# Side-chain edits in a minibinder against UPF0738 protein GFC30_1164

Target sequence: MRKTIRITRTEKRGNELWLVSDIPSFSTEGAVPKCYMLVNSDEQAFVYIIEKGDEFVYVSIPQPCWKEIKEVLTEPLTVWLRAGTNELELIGFSEELAYLIDNIAGNANYGEEMEKAVKETFLT

Starting binder sequence: SLRRLRRDMPAFLKKYGDEVPSGLSYRDVLNMLLIMASGEPPPHPSADATDEEIVEALREATGQEDITEETIEALLAQ

Predicted starting complex, target first:
């Protein structure tokens, strides 16, 4: 069974961008970042991978949050997850996002709607 | 056929197939399976890597020679 943390809002605090899930259905205490992102085209979400124990946990950043995360592409921000009371730096977030945006532009593998949304948000 | 392939699904795909998020591109499915098999994120495959090269890496990581693009496609068609 997949464990997903859906980001509902962001907060910028100095040089930190916080991705927030106020009421997660499970604890992320002791999780480690895997420095890897995937794309969920059906939900129009970027998905950062963290690992707790022997399980992967999927941090979903849906399209409504994309305009707020765009800044990580041009500024030296650290990115943090707050899931309930647990805090975790999402190491490599900016690099993975930049890779995915570049890879999605003009790439049929991700679908026309995902490509359009990425171009409109990140490449304008 | 897909019916026969589903009956003979490689053990790794039976064990981990339900853990793959829905809505991923085929290439991202392959990469997620590699992460599950090796425990570490792979390097991003370059534009030069073919799907078959990634499947071969998956066969190496799992030790399961019966993993093929056909079996992965059968998994995703379920």
């Amino acid at each position: 069974m997949r464990k997903t943390i859906r980001i509902t809002r962001t907060e910028k605090r100095g040089n930190e961008l916080w991705l927030v899930s106020d009421i997660p259905s499970f604890s992320t205490e002791g999780a480690v970042p895997k420095c890897y992102m995937l794309v969920n085209s059906d939900e129009q979400a970027f998905v950062y991978i963290i690992e707790k124990g022997d399980e992967f946990v999927y941090v979903s950043i849906p399209q409504p949050c994309w305009k707020e995360i765009k800044e990580v592409l041009t500024e030296p921000l650290t990115v943090w997850l707050r899931a309930g009371t647990n805090e975790l730096e999402l190491i490599g977030f900016s690099e993975e996002l930049a890779y995915l945006i570049d890879n999605i532009a003009g790439n049929a593998n991700y679908g026309e709607e995902m490509e359009k949304a990425v171009k409109e948000t990140f490449l304008t | 056929s897909l019916r026969r392939l589903r009956r003979d699904m490689p053990a790794f795909l039976k064990k981990y197939g339900d853990e793959v998020p829905s809505g991923l591109s085929y290439r991202d499915v392959l990469n997620m399976l590699l992460i599950m098999a090796s425990g570490e994120p792979p390097p991003h495959p370059s534009a030069d890597a073919t799907d078959e090269e990634i499947v071969e890496a998956l066969r190496e990581a799992t030790g399961q020679e019966d993993i093929t693009e056909e079996t992965i496609e059968a998994l995703l068609a379920q």

The target was the UPF0738 protein GFC30_1164 from Bacillaceae, or possibly one domain of it, and the binder was a 78-residue minibinder. At the site, the target's strands presented Leu38, Ile49, Phe56 and Tyr58 along with the polar Asn40 and Glu51. Its loops contributed Arg2, Lys34, Tyr36, Ser41 and Asp42, and its helices added Tyr99, Asn103 and Tyr110.

Every structure and outcome here reflects a model's prediction of the interface, and none was measured in a laboratory. Each round made one edit to the baseline, the best binder so far, and the edit was carried forward only if it came out ahead.

## Round 1: Ala47→Lys

The binder's Ala47 lay in a loop. The model could not place the starting design on the target reliably, so the alanine had no assignable contacts. With lysine there, the design came out ahead in the prediction and became the baseline.

Lys47 rested against the target's Tyr99. Its long side chain probably reached an aromatic surface that a methyl group could not.

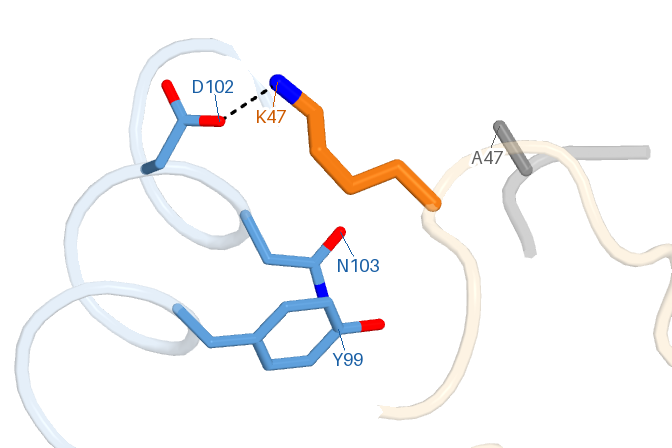
Ala47→Lys is shown with the old side chain in gray, the new one in orange, and the target's Tyr99, Asp102 and Asn103 in blue. In every panel, a dashed line is a polar contact in that particular model; only those that persist from model to model count as bonds in the text.

## Round 2: Ile35→Val

Ile35, in the binder's third helix, sat against the target's Tyr36 and Phe56. Shortening it to valine put the design far behind in the prediction.

No dependable pose remained. Valine keeps the branching of isoleucine but is one carbon smaller, which suggests that the full length was needed to meet those rings.

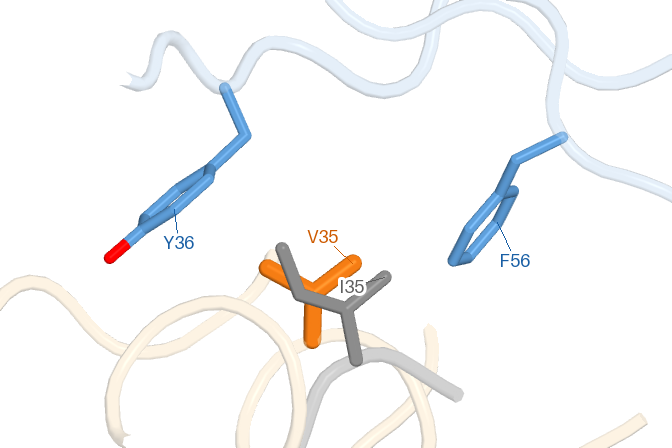
Ile35→Val is shown with the target's Tyr36 and Phe56.

## Round 3: Ser46→Pro

The binder's loop residue Ser46 only grazed the target's Tyr99. The proline variant came out behind the baseline.

Pro46 made no lasting contact. Hydrogen bonds appeared from binder Gly23, His44 and Lys47, but binder Leu24 and Pro45 lost their packing against target Leu38 and Tyr99, respectively. Proline restricts the backbone, and it may have reshaped the loop at a cost that the new bonds did not repay.

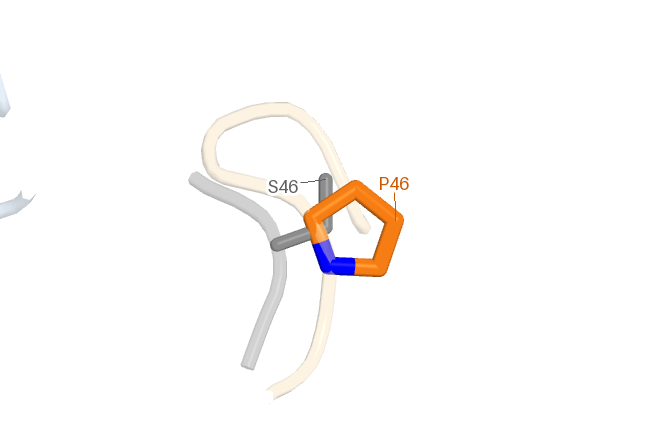
Ser46→Pro is shown with the old binder laid onto the new pose.

## Round 4: Pro42→Leu

Pro42, in the same binder loop, lay against the target's Tyr36. Leucine left the design far behind in the prediction.

The model no longer settled on a placement. Leucine is also nonpolar, so the likely loss was the proline ring, which both constrains a loop and fits well against aromatic side chains.

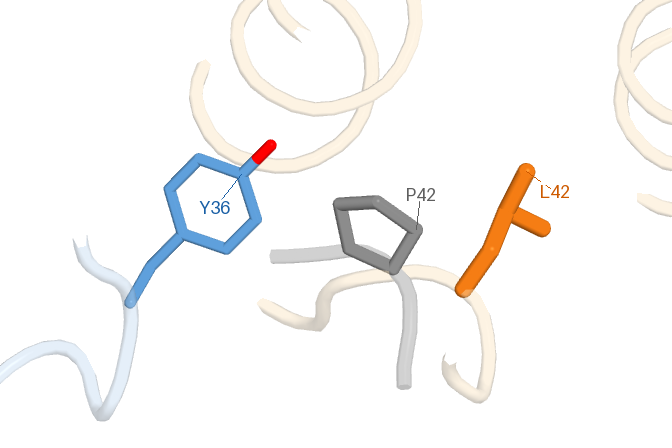
Pro42→Leu is shown beside the target's Tyr36.

## Round 5: Pro45→Leu

Further along that loop, Pro45 leaned on the target's Tyr99. The leucine variant fell far behind.

Its position on the target was uncertain, leaving no contacts to interpret. The proline may have held the loop in a shape that presented its neighbors to the target.

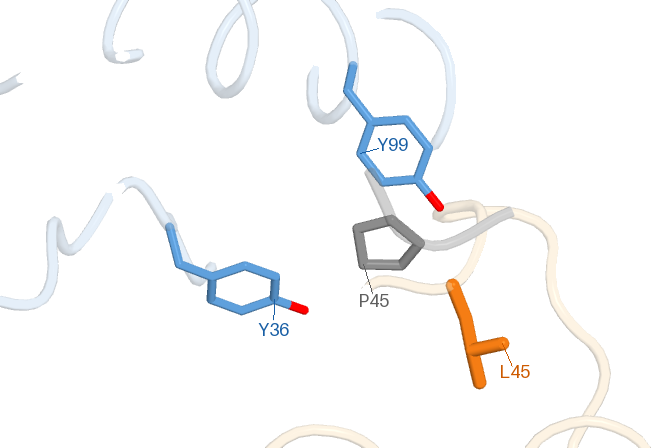
Pro45→Leu is shown with the target's Tyr36 and Tyr99, the variant laid onto the earlier design's pose.

## Round 6: Pro21→Gln

Pro21, in the loop after the binder's second helix, contacted the target's Arg2 and Tyr58. Glutamine came out behind in the prediction.

Gln21 found no steady partner, and the pose shifted. Binder Tyr16 and Pro41 gained contacts with target Phe56 and Cys35, respectively, but backbone hydrogen bonds from binder Glu19, Val20 and Gly23 were lost. The proline had probably kept this stretch aligned for bonding.

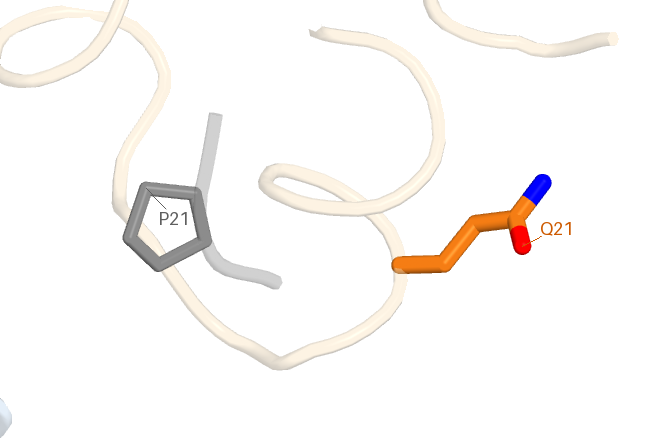
Pro21→Gln is shown with the old binder superimposed on the new pose.

## Round 7: Ser22→Pro

The binder's next loop residue, Ser22, hydrogen-bonded through its backbone to the target's Asn40. The prediction placed the proline variant far behind.

It had no trustworthy pose. Proline lacks both a backbone amide hydrogen and a polar side chain, and it limits backbone angles, so any of these changes could have upset the loop.

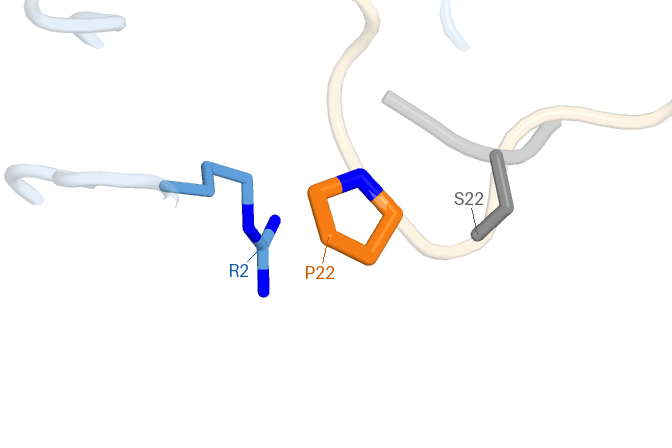
Ser22→Pro is shown near the target's Arg2.

## Round 8: Ser22→Ala

This edit removed only the hydroxyl of Ser22, retaining the backbone groups available to the target's Asn40. The design came out far behind.

Again the binder could not be placed with confidence. Alanine has an ordinary backbone, so the two results together suggest that a polar side chain mattered here, although serine's contacts did not show why.

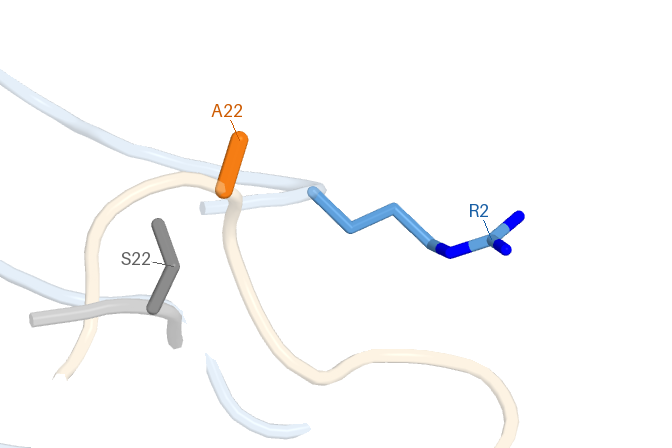
Ser22→Ala is shown near the target's Arg2.

## Round 9: Asn31→Leu

Asn31, in the binder's third helix, touched the target's Tyr36 and hydrogen-bonded to it. Leucine came out ahead in the prediction and joined Lys47 in the baseline.

Leu31 lay against the target's Leu38 instead. Hydrogen bonds formed between binder Gly23 and target Asp42 and between binder His44 and target Tyr36, while binder Pro21 and Pro45 eased away from target Arg2 and Tyr99. A nonpolar side chain plausibly suited the hydrophobic strand surface better than an amide, which is costly to take out of water.

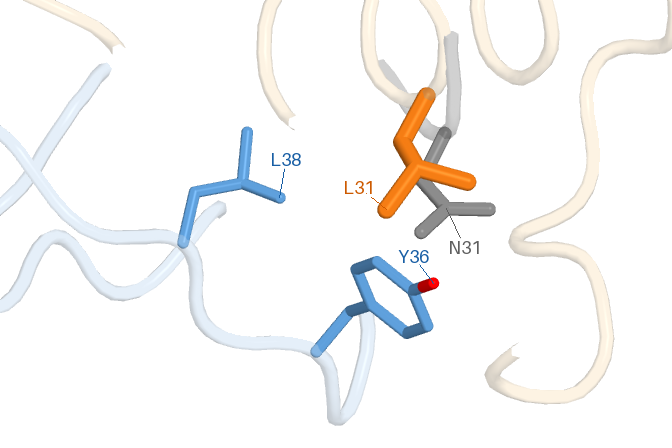
Asn31→Leu is shown with the target's Tyr36 and Leu38.

## Round 10: Leu24→Val

The binder's loop residue Leu24 nestled against the target's Leu38 and Asn40. With valine, the design dropped far behind.

The model found no reliable arrangement for the pair. Valine is shorter and branches closer to the backbone, so it probably could not reach the same surface without distorting the loop.

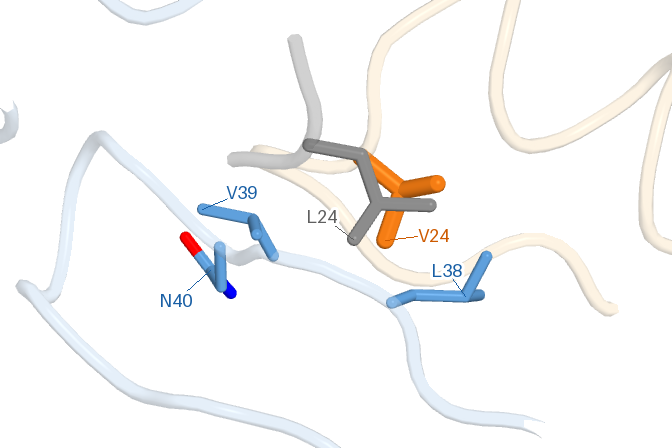
Leu24→Val is shown with the target's Leu38, Val39 and Asn40.

## Round 11: Pro45→Met

In this baseline, the binder's Pro45 only brushed the target's Tyr99. Methionine came out far behind in the prediction.

The Met45 backbone hydrogen-bonded to that tyrosine, and binder Pro21 regained contact with target Arg2. However, hydrogen bonds from binder Asp18 to target Arg2 and from binder His44 to target Tyr36 disappeared. As with leucine, the likely problem was the loss of proline's hold on the loop's shape.

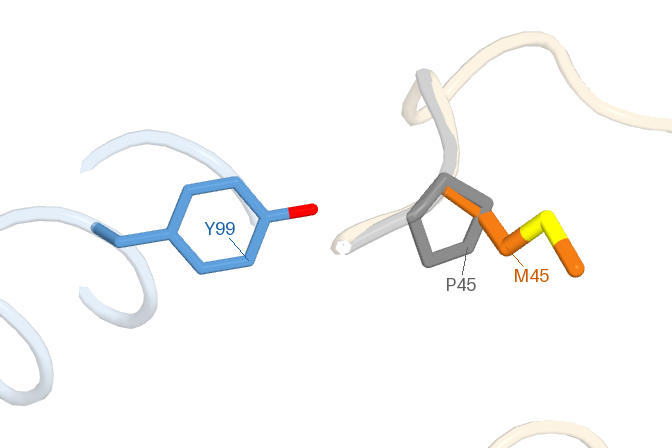
Pro45→Met is shown beside the target's Tyr99.

## Round 12: Met32→Ile

From the binder's third helix, Met32 spanned the target's Leu38, Ile49, Phe56 and Tyr58. The isoleucine variant finished far behind the baseline.

Ile32 still met target Leu38 and Phe56 but missed Ile49 and Tyr58. At target Arg2, packing by binder Pro21 returned and the bond from binder Asp18 was lost. A short, branched side chain seemed unable to cover this patch as flexible methionine did.

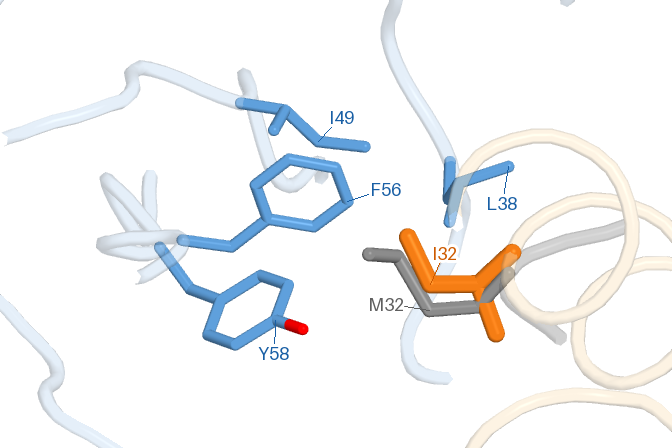
Met32→Ile is shown with the target's Leu38, Ile49, Phe56 and Tyr58.

## Round 13: Pro41→Tyr

The binder's loop residue Pro41 rested on the target's Lys34 and Tyr36. Tyrosine moved the design ahead in the prediction and was carried forward with Leu31 and Lys47.

Tyr41 kept those contacts, extended to target Ile49 and Glu51, and hydrogen-bonded to the glutamate. Target Tyr36 gained a bond from the backbone of binder Pro42 and lost the one from binder His44. Tyrosine probably suited this mixed surface by offering a ring for packing and a hydroxyl for the carboxylate.

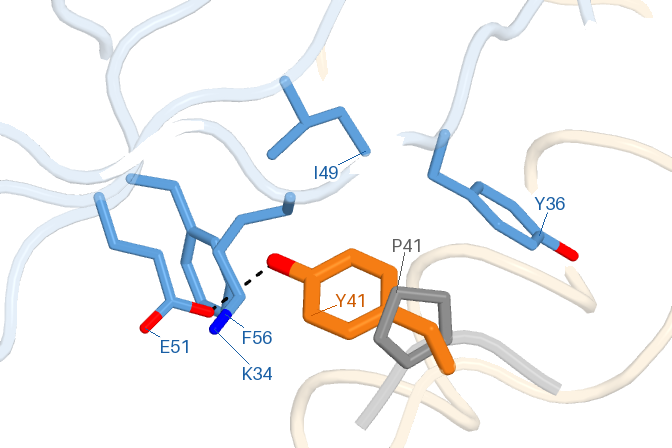
Pro41→Tyr is shown with the target's Lys34, Tyr36, Ile49, Glu51 and Phe56.

## Round 14: Met32→Tyr

The binder's Met32 still covered the target's Leu38, Ile49, Phe56 and Tyr58. An aromatic ring in its place came out far behind.

Tyr32 retained only target Phe56. Binder Asp28 gained packing against target Val39, but binder Glu19, Leu24 and Tyr41 each lost an interaction. The rigid ring was probably too bulky, and together with the isoleucine result this points to a need for both reach and flexibility.

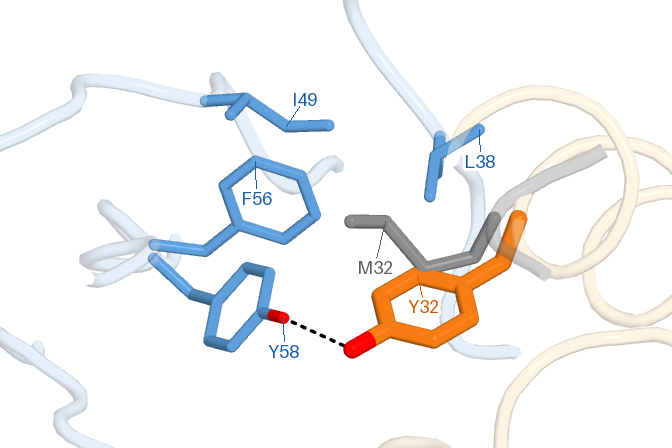
Met32→Tyr is shown with the target's Leu38, Ile49, Phe56 and Tyr58.

## Round 15: Ser22→Glu

The binder's Ser22 still made its backbone hydrogen bond to the target's Asn40. Glutamate came out about level in the prediction, so the baseline kept serine.

Glu22 preserved that bond and lay against target Arg2, forming a salt bridge, while binder Glu19 lost its backbone bond to target Tyr58. The gain and loss may have offset each other. Tolerance of glutamate, unlike alanine or proline on an earlier baseline, fitted a preference for polar side chains.

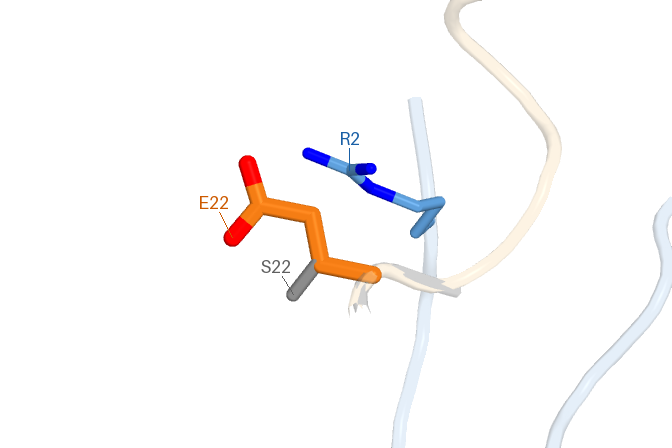
Ser22→Glu is shown with the target's Arg2.

## Round 16: Pro43→Met

The binder's loop residue Pro43 made only glancing contact with the target's Tyr36. Methionine sent the design far behind.

No convincing pose emerged. So light a contact does not explain the result, and the proline may instead have helped to position its neighbors in the loop.

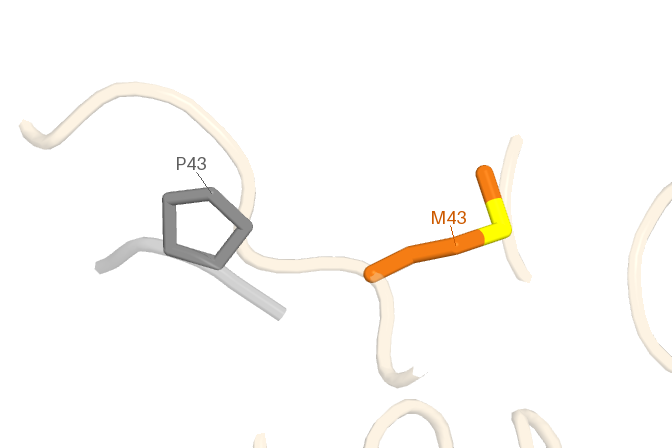
Pro43→Met is shown with the variant laid onto the earlier design's pose.

## Round 17: Arg27→Glu

Arg27, in the binder's third helix, just reached the target's Asn109. Reversing its charge put the design behind in the prediction.

Glu27 skimmed target Asn103 and Tyr110, and binder Lys47 lost a hydrogen bond to the backbone of target Ala105. A negative charge may be less welcome near a target helix that carries Asp102, though no contact established this.

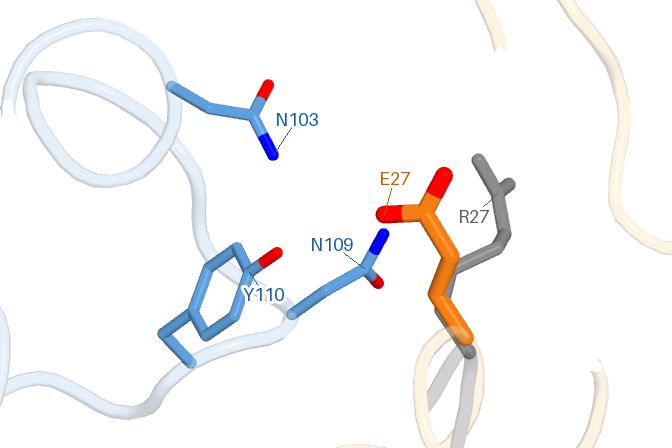
Arg27→Glu is shown with the target's Asn103, Asn109 and Tyr110.

## Round 18: Pro21→Arg

The binder's Pro21 now lay against the target's Tyr58. The arginine variant came out far behind.

Arg21 scarcely reached target Asp42, and backbone hydrogen bonds from binder Glu19, Val20 and Gly23 were lost. Glutamine had disturbed the same residues, which supports the inference that proline organized this segment.

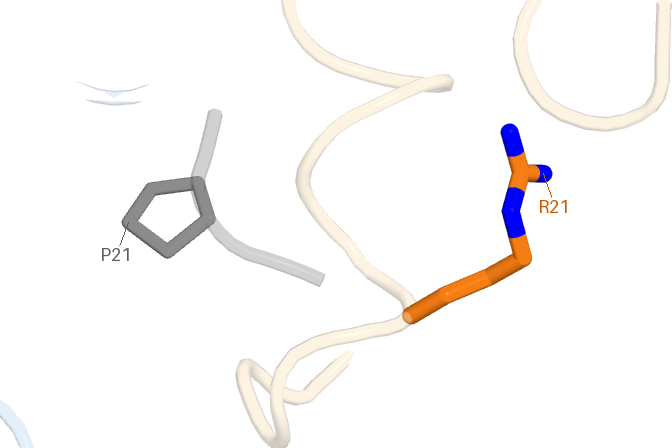
Pro21→Arg is shown with the old binder laid onto the new pose.

## The final design: Asn31→Leu/Pro41→Tyr/Ala47→Lys

Best binder sequence: SLRRLRRDMPAFLKKYGDEVPSGLSYRDVLLMLLIMASGEYPPHPSKDATDEEIVEALREATGQEDITEETIEALLAQ

This design came out far ahead of the start in the prediction, and its interface was modelled with confidence. Some contacts differed from those seen when the edits were made. Lys47 now lay against target Asn103 and bonded to the backbone of target Ala105, and Leu31 was no longer among the steady contacts.

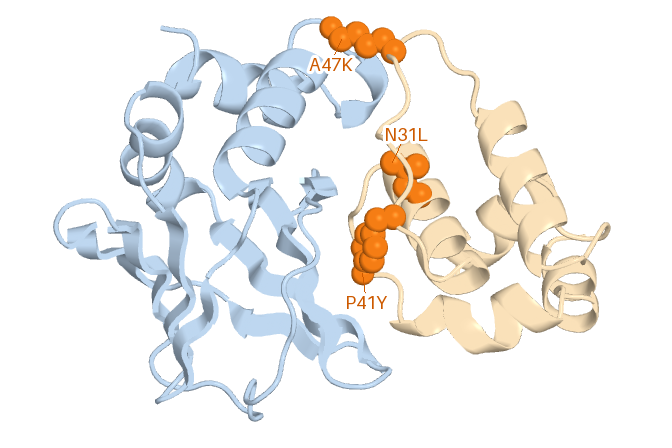
The whole final complex is shown with the target in pale blue, the binder in pale orange, and the side chains that differ from the start as orange spheres.

## What this target wants from a binder

The predictions favored closely fitted nonpolar side chains over the target's strands and Tyr36. On the binder, that meant leucine at 24, flexible methionine at 32 and isoleucine at 35, with leucine preferred to asparagine at 31. Around this center, they favored tyrosine at 41 to reach target Glu51 and lysine at 47 to reach the target's helical region.

They also favored loops that seemed to hold their shape. Binder residues 19 to 23 supplied backbone hydrogen bonds and did best with proline at 21 and serine or glutamate at 22. The loop along target Tyr36 and Tyr99 did best with prolines at 42, 43 and 45.

The changes to avoid, by these predictions, were replacing those prolines, adding proline at 22 or 46, and trimming position 22 to alanine. So were shortening 24 or 35, putting a branched or aromatic side chain at 32, and reversing the charge at 27.